Mutational analysis of a nanobody against an Acidobacteriota DUF4440 protein

The target is a DUF4440 domain-containing protein from unclassified Acidobacteriota, possibly one domain of it: MLTAKRAAVASTLLILGFITGLGARLPGQGKRDPTLEQLAREFAAAYTARDASKVAAFYADRAVVMPPDMPMVQGRENIEAYYLQGFAQSEGTLRLQPMESVIAGSSAYEAGTSSLVSVRGTGESAGKYVVVYERVRNEWKIVYDIFNNDPPVSR

The starting binder is a 120-residue nanobody (VHH): QVQLQESGGGLVQAGGSLRLSCAASGSIFPISRMDWDRQAPGKQRELVATIIYAGVTKYADSVKGRFTISRDNAKNTVYLQMNSLKPEDTAVYYCNAEQYVYPPDVLDYWGQGTQVTVSS

Computed backbone of the complex, before any changes:
Amino acid sequence: MLTAKRAAVASTLLILGFITGLGARLPGQGKRDPTLEQLAREFAAAYTARDASKVAAFYADRAVVMPPDMPMVQGRENIEAYYLQGFAQSEGTLRLQPMESVIAGSSAYEAGTSSLVSVRGTGESAGKYVVVYERVRNEWKIVYDIFNNDPPVSR
Amino acid sequence: QVQLQESGGGLVQAGGSLRLSCAASGSIFPISRMDWDRQAPGKQRELVATIIYAGVTKYADSVKGRFTISRDNAKNTVYLQMNSLKPEDTAVYYCNAEQYVYPPDVLDYWGQGTQVTVSS
């Protein structure tokens, strides 16, 4: 026969159920969403092609990019200019490795790592990112994108 | 396209001072990190001083207390104030800038250099 101790543990679980109910506002916690993973692949492909217009199209009109050690880049037009300037000299294949992607209603986020593979396979490094999406009509658009490199520049 | 142009080099007597400037043209965004490097004849290029956008600096031991790096973020311009100059400071001084694109993609830009000659 189950004792009052097990009933007390069940009552504790009901209290945790309220906490879990709060967490139910974030369904998919700890999963990788196939739609967001496909967007990450498409972004990486557009970046690798150095197509600034196509990369910028992933961002919402009022999106913000937050590069390290400089001011935020605000708005899709400025974000396109930011990538266009960088693409003048950039080369190699960008790869994104989502670690977690979560959809919560009309909002979503993805956290992951990134790498750049040169054409000749020389000089490879890694980075990391968090992107926040909002659903705009029937599309996921990036609204915030923060990133930085893993290895510090050694100088 | 981003281009770096150094100025302010020349001939100076030992104990004198020079101020180098490096302007980054063609950038519509502030540069994240800017450096001064130097190369004397027959020697390897060496880092002299570093400054990031927030103004944090780092110096080579050989120039600490004599050289000061600074930047004007609105102009994308970096300066090197060189005081108490010594003959061993004779070198070509190069401006270098680093700009992030999307990690880990980092671009390097280099100027053509400016000659500093310190006579005894």

The site includes target helices carrying Phe43, Tyr47 and Ala81 to Gln89, strands carrying Leu94, Ser114 and Phe147, and a loop from Pro67 to Val73. The nanobody's CDR3 reaches between the helices and strands, while CDR1 and CDR2 lie toward the loop. Numbering is sequential along each chain and follows no antibody scheme.

All structures and outcomes here are computed predictions from a model of the interface, not measurements. Each variant is made from the best design so far, the incumbent, and compared with it.

1. p.Tyr102Gly removes a CDR3 ring that sits among target Phe43, Tyr47, Tyr83, Leu94 and Phe147 and hydrogen-bonds to Asp145. The variant ranks far worse. It cannot be placed reliably on the target, which suggests that the starting design depends on filling this largely aromatic pocket.

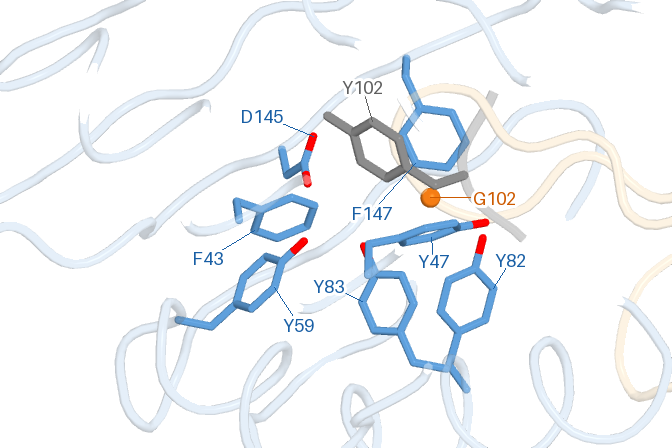
The p.Tyr102Gly site, with the old side chain in gray, the new residue in orange and target residues including Phe43, Tyr47 and Asp145 in blue. Only one of the repeated predictions is pictured each time, with dashes for its possible hydrogen bonds; only those that persist from model to model count as bonds in the text.

2. p.Pro103His replaces a CDR3 proline that rests against target Gly127 and Phe147 to Asn149, its backbone hydrogen-bonded to Ser114. The mutation is predicted to be strongly deleterious. Histidine bonds to target Ser114 and reaches Tyr129 but leaves Asn148 and Asn149. Proline's compact, rigid ring probably fits the loop to these strands better.

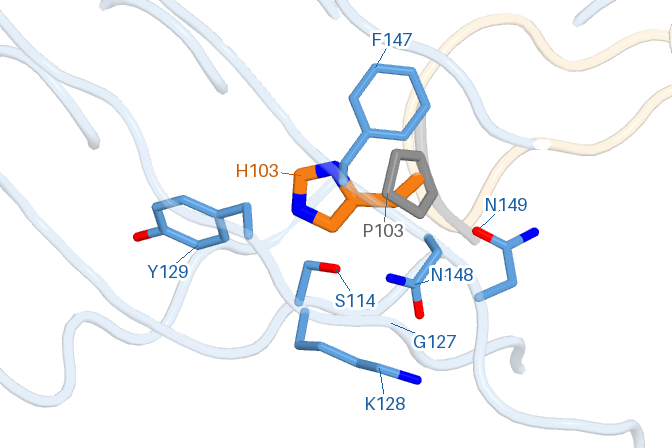
p.Pro103His beside target Ser114, Tyr129, Phe147 and Asn149.

3. p.Tyr102Trp enlarges the ring held between target Phe43, Tyr47, Tyr83 and Phe147. The change is predicted to be neutral, and the incumbent stays. Tryptophan preserves tyrosine's contacts, including the bond to target Asp145, and adds Leu96 and Tyr129. The pocket apparently accommodates a larger aromatic group without rewarding it.

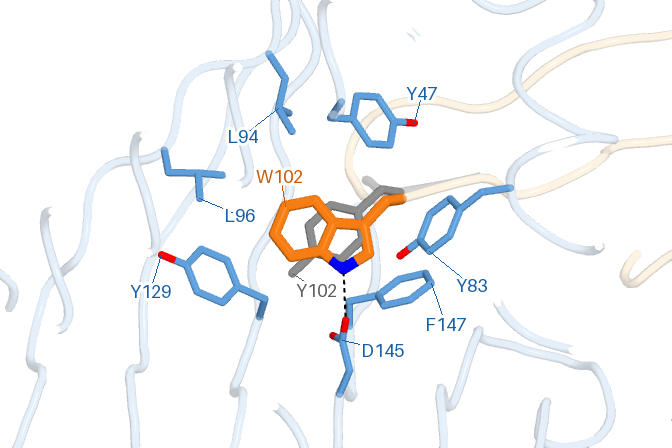
p.Tyr102Trp among target Tyr47, Leu96, Tyr129 and Asp145.

4. p.Asp105Val alters a CDR3 aspartate that forms a salt bridge with target Arg50, hydrogen-bonds to Tyr47 and Ser90, and touches Leu116. It is predicted to weaken binding greatly. Valine retains only the contact with target Leu116, so the likely cost is that polar groups on the target lose their partner.

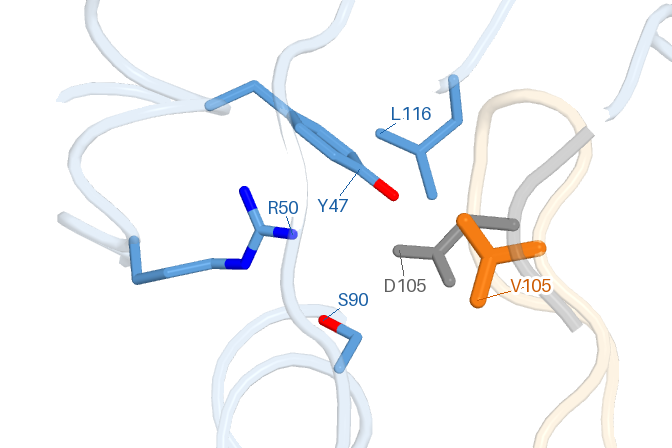
p.Asp105Val with target Tyr47, Arg50, Ser90 and Leu116.

5. p.Val101Leu lengthens a CDR3 residue that lies against target Tyr47, Tyr83, Gly86 and Phe87, with a backbone hydrogen bond to Tyr82. The variant ranks better and becomes the incumbent. Leucine keeps these neighbours, though it now meets target Tyr82 through packing, and binder Tyr53 and Gln99 gain hydrogen bonds to target Asp69 and Gln85, respectively. The longer side chain probably fills the hydrophobic space between the helices more completely.

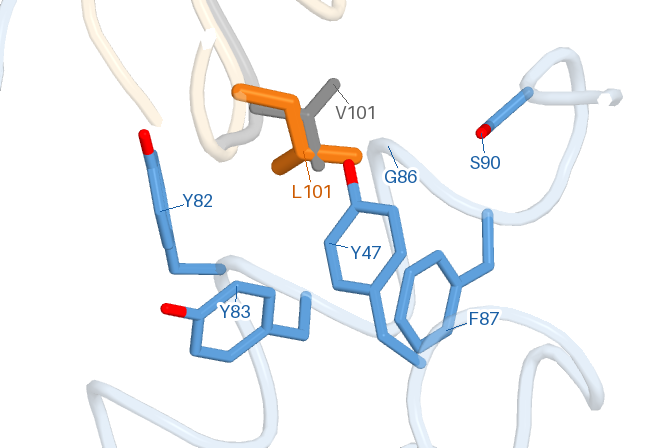
p.Val101Leu among target Tyr47, Tyr82, Tyr83 and Phe87.

6. p.Ile52Leu moves the branch point of a CDR2 side chain that contacts target Asp69. The ranking is essentially unchanged, and isoleucine is retained. Leucine only grazes that aspartate, suggesting that the exact fit here matters little.

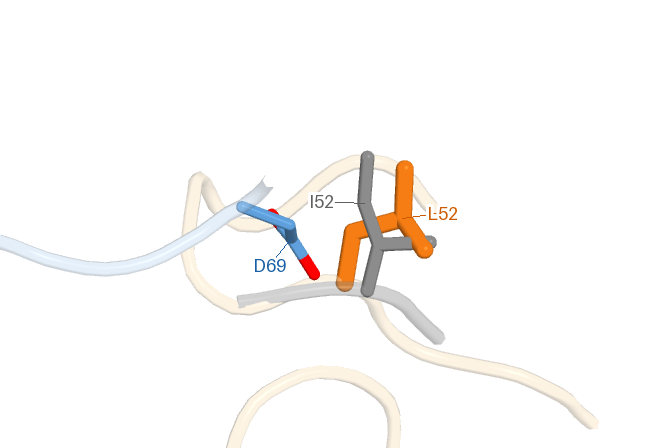
p.Ile52Leu next to target Asp69.

7. p.Asp108Leu removes a CDR3 charge that only brushes target Gln89. The mutation is predicted to be neutral and is not kept. Leucine finds no lasting partner on the target, consistent with a position at the margin of the interface.

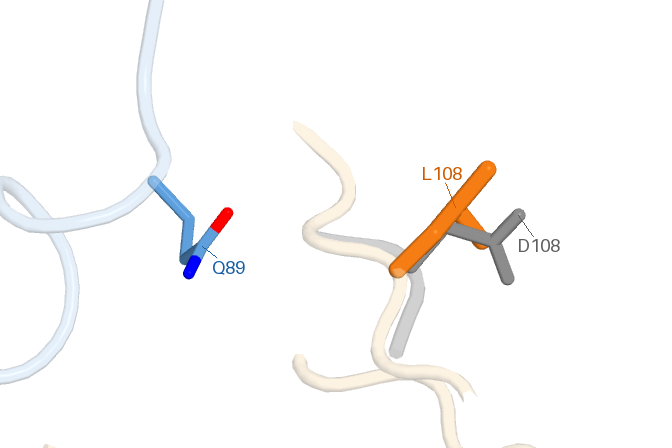
p.Asp108Leu near target Gln89.

8. p.Arg33Pro replaces a CDR1 arginine that, in the incumbent, makes only glancing contact with target Asp69 and Arg155. This variant ranks far worse and yields no dependable model of the complex. Such faint contacts do not explain the loss. Proline may instead distort the nanobody's backbone where CDR1 ends.

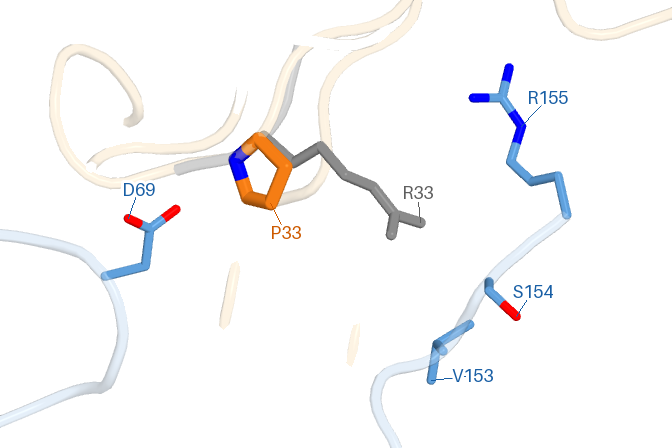
The p.Arg33Pro variant laid onto the earlier design's pose, near target Asp69 and Arg155.

9. p.Phe29Leu exchanges a CDR1 ring that touches target Met70, Val73, Ala81 and Tyr82 for an aliphatic side chain. Predicted binding weakens. Leucine keeps target Tyr82 and gains packing and a backbone hydrogen bond at Gln85, but loses the rest. The broad ring seems better suited to the surface where helix and loop meet.

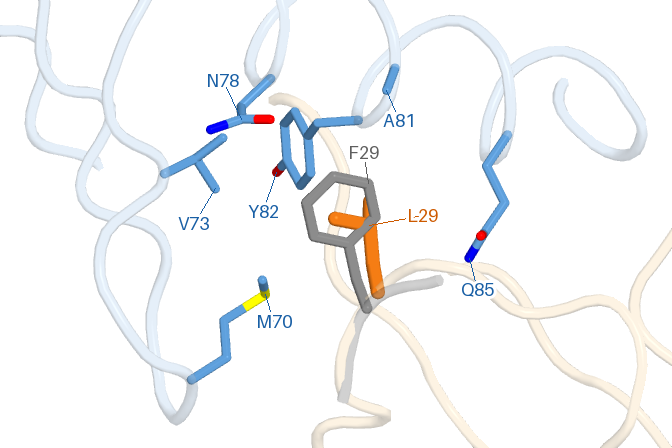
p.Phe29Leu with target Met70, Val73, Ala81, Tyr82 and Gln85.

10. p.Tyr53Ile changes a CDR2 residue that lies along target Asp69, Met70 and Pro71, its backbone hydrogen-bonded to Asp69. The predicted effect is strongly deleterious. Isoleucine touches only target Asp69, without the bond, probably because a short, branched side chain cannot cover the loop as a flat ring does.

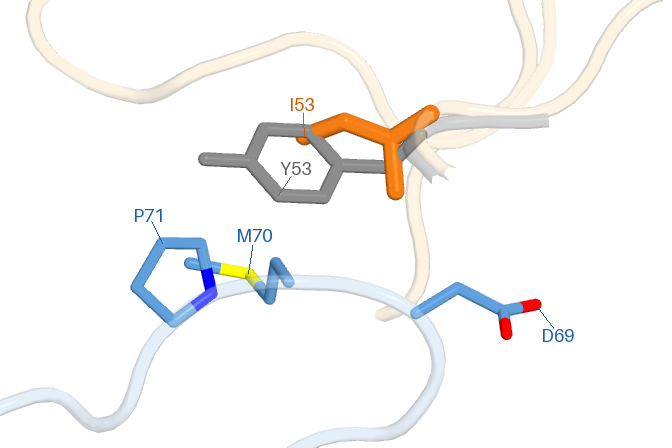
p.Tyr53Ile against target Asp69, Met70 and Pro71.

11. p.Tyr102Gly recurs, now beside binder Leu101, removing a ring surrounded by target Phe43, Tyr47, Tyr83, Leu94, Leu96, Tyr129 and Phe147. The variant ranks worse. Glycine keeps only the backbone hydrogen bond to target Tyr47. The penalty is smaller than in variant 1, perhaps because the neighbouring leucine helps hold CDR3 in place.

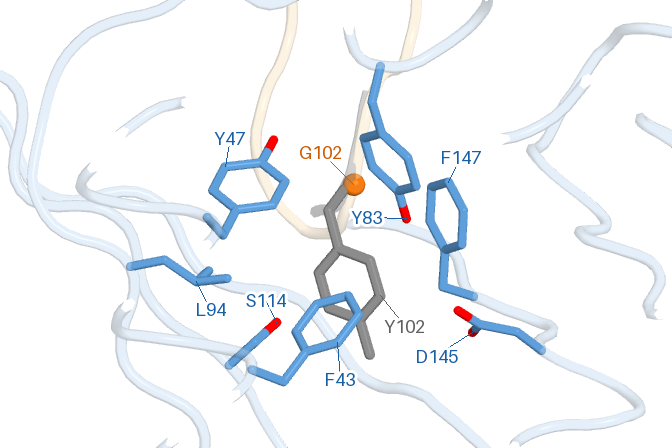
p.Tyr102Gly among target Phe43, Tyr47, Tyr83, Leu94 and Phe147.

12. p.Tyr102Ile substitutes a branched aliphatic group for the same ring in the pocket around target Phe43 and Phe147. It is predicted to weaken binding greatly. Isoleucine retains much of the lining but misses target Leu96 and Tyr129, and binder Tyr53 and Gln99 lose their hydrogen bonds. Since glycine costs less, lost volume cannot be the whole explanation, and branching near the backbone may strain the loop.

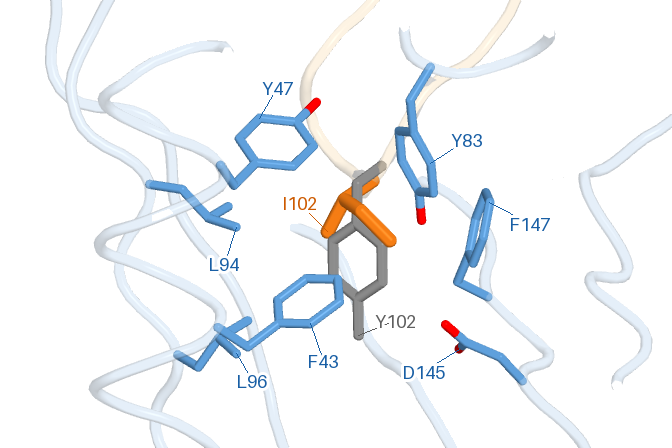
p.Tyr102Ile among target Phe43, Tyr47, Leu94, Leu96 and Phe147.

13. p.Ser32Ala removes the hydroxyl from a CDR1 residue adjoining target Asp69. The mutation is predicted to be beneficial and joins p.Val101Leu in the incumbent. Alanine touches both target Asp69 and Met70, and binder Gln99 settles against target Tyr82, although binder Phe29 and Tyr53 give up some loop contacts. A methyl group plausibly suits the nearby methionine better than a polar side chain does.

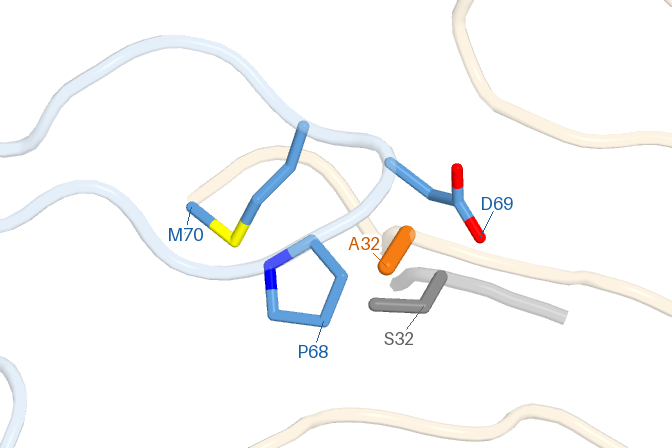
p.Ser32Ala beside target Pro68, Asp69 and Met70.

14. p.Tyr102Gly is applied to this incumbent, whose tyrosine bonds to target Asp145 and contacts pocket residues including Phe43, Tyr47 and Phe147. The result ranks worse. Glycine merely skims target Tyr47, Tyr83 and Phe147, again pointing to the cost of an empty pocket.

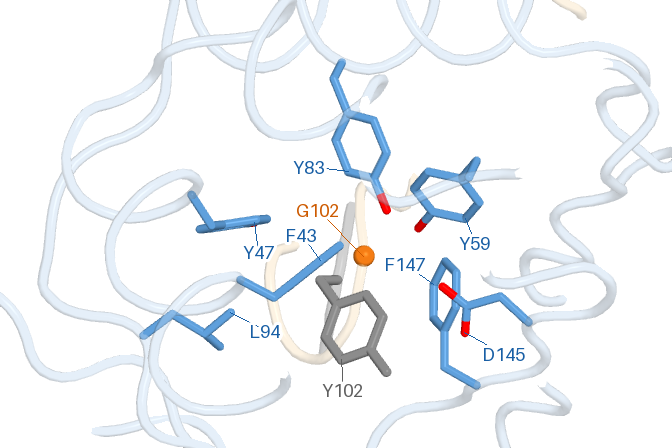
p.Tyr102Gly with target Phe43, Tyr47, Tyr83, Asp145 and Phe147.

15. p.Phe29Val shrinks the CDR1 side chain that now rests on target Ala81 and Tyr82. The change is predicted to be deleterious. Valine reaches only target Tyr82, and new helix contacts from binder Ile28 do not compensate. Together with variant 9, this suggests that smaller aliphatic groups cover the patch too poorly.

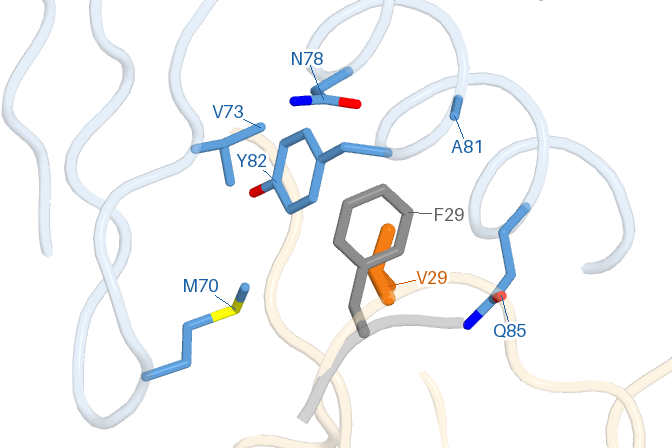
p.Phe29Val near target Ala81, Tyr82 and Gln85.

16. p.Gln99Met replaces a CDR3 glutamine that leans on target Tyr82 with a nonpolar residue of similar length. The variant ranks about level with the incumbent, which stands. Methionine makes only faint contact with target Met70, Tyr82 and Gln85, so its hydrophobicity apparently finds little use.

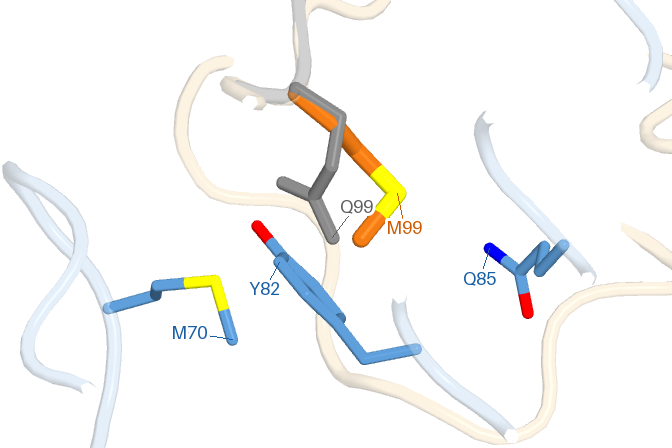
p.Gln99Met with target Met70, Tyr82 and Gln85.

17. p.Tyr53Leu replaces the CDR2 ring that covers target Met70 and Pro71. Predicted binding is much weaker. Leucine touches only the methionine, and binder Ala32, Ile52 and Gln99 also lose contacts. Both leucine and isoleucine miss target Pro71, supporting the idea that a ring against this proline matters.

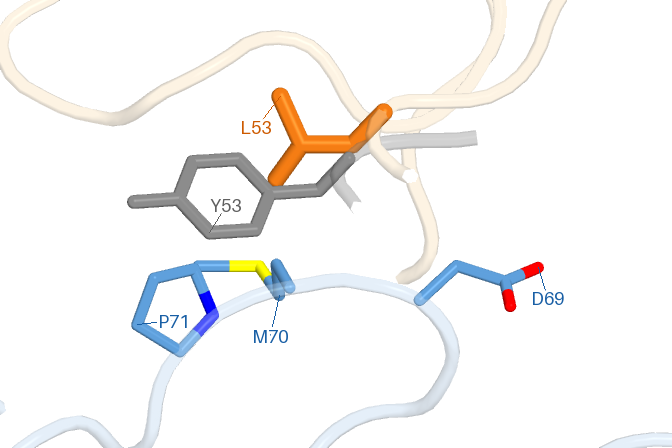
p.Tyr53Leu against target Asp69, Met70 and Pro71.

18. p.Glu98Arg reverses the charge of a CDR3 residue that has no persistent contact with the target. The mutation is predicted to strengthen binding and is kept. Arginine has no stable partner on the target either, although binder Pro104 gains a backbone hydrogen bond to target Asn149. Direct contacts do not explain the gain, which might reflect altered loop shape or overall charge.

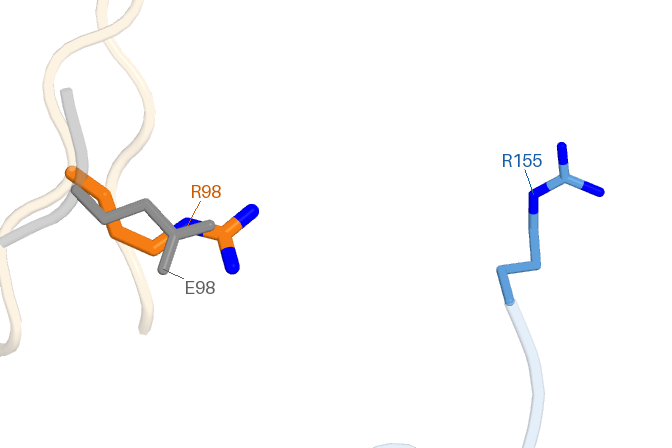
p.Glu98Arg shown with target Arg155.

The best design overall is p.Ser32Ala/p.Glu98Arg/p.Val101Leu, which ranks far better than the starting nanobody and has a confidently predicted interface. Its sequence is: QVQLQESGGGLVQAGGSLRLSCAASGSIFPIARMDWDRQAPGKQRELVATIIYAGVTKYADSVKGRFTISRDNAKNTVYLQMNSLKPEDTAVYYCNARQYLYPPDVLDYWGQGTQVTVSS

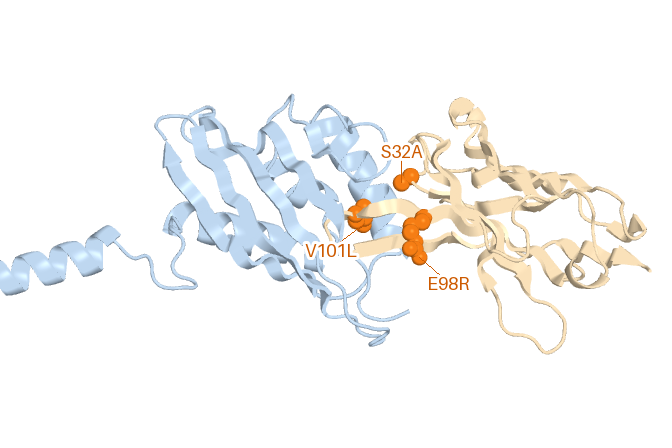
The whole final complex, with the target in pale blue, the binder in pale orange and the side chains changed by p.Ser32Ala/p.Glu98Arg/p.Val101Leu as orange spheres.

Against this target, the predictions favor a binder anchored by CDR3. Binder position 102 calls for an aromatic side chain, tyrosine or tryptophan, in the pocket lined by target Phe43, Tyr47 and Phe147. Beside it, the models prefer leucine to valine at 101 against the helices, proline at 103 along the strands, and aspartate at 105 to pair with target Arg50, Tyr47 and Ser90.

Around that anchor, they favor aromatic rings at binder positions 29 and 53, covering target Ala81 and Tyr82 and target Met70 and Pro71, respectively. Alanine is preferred to serine at binder position 32, and arginine to glutamate at 98, the latter apparently for indirect reasons. The substitutions tried at binder positions 52, 99 and 108 make little difference. The changes the predictions disfavor are trading the interface rings for aliphatic residues or glycine, putting a hydrophobic residue in place of binder Asp105, replacing binder Pro103 with histidine, and introducing proline at binder position 33.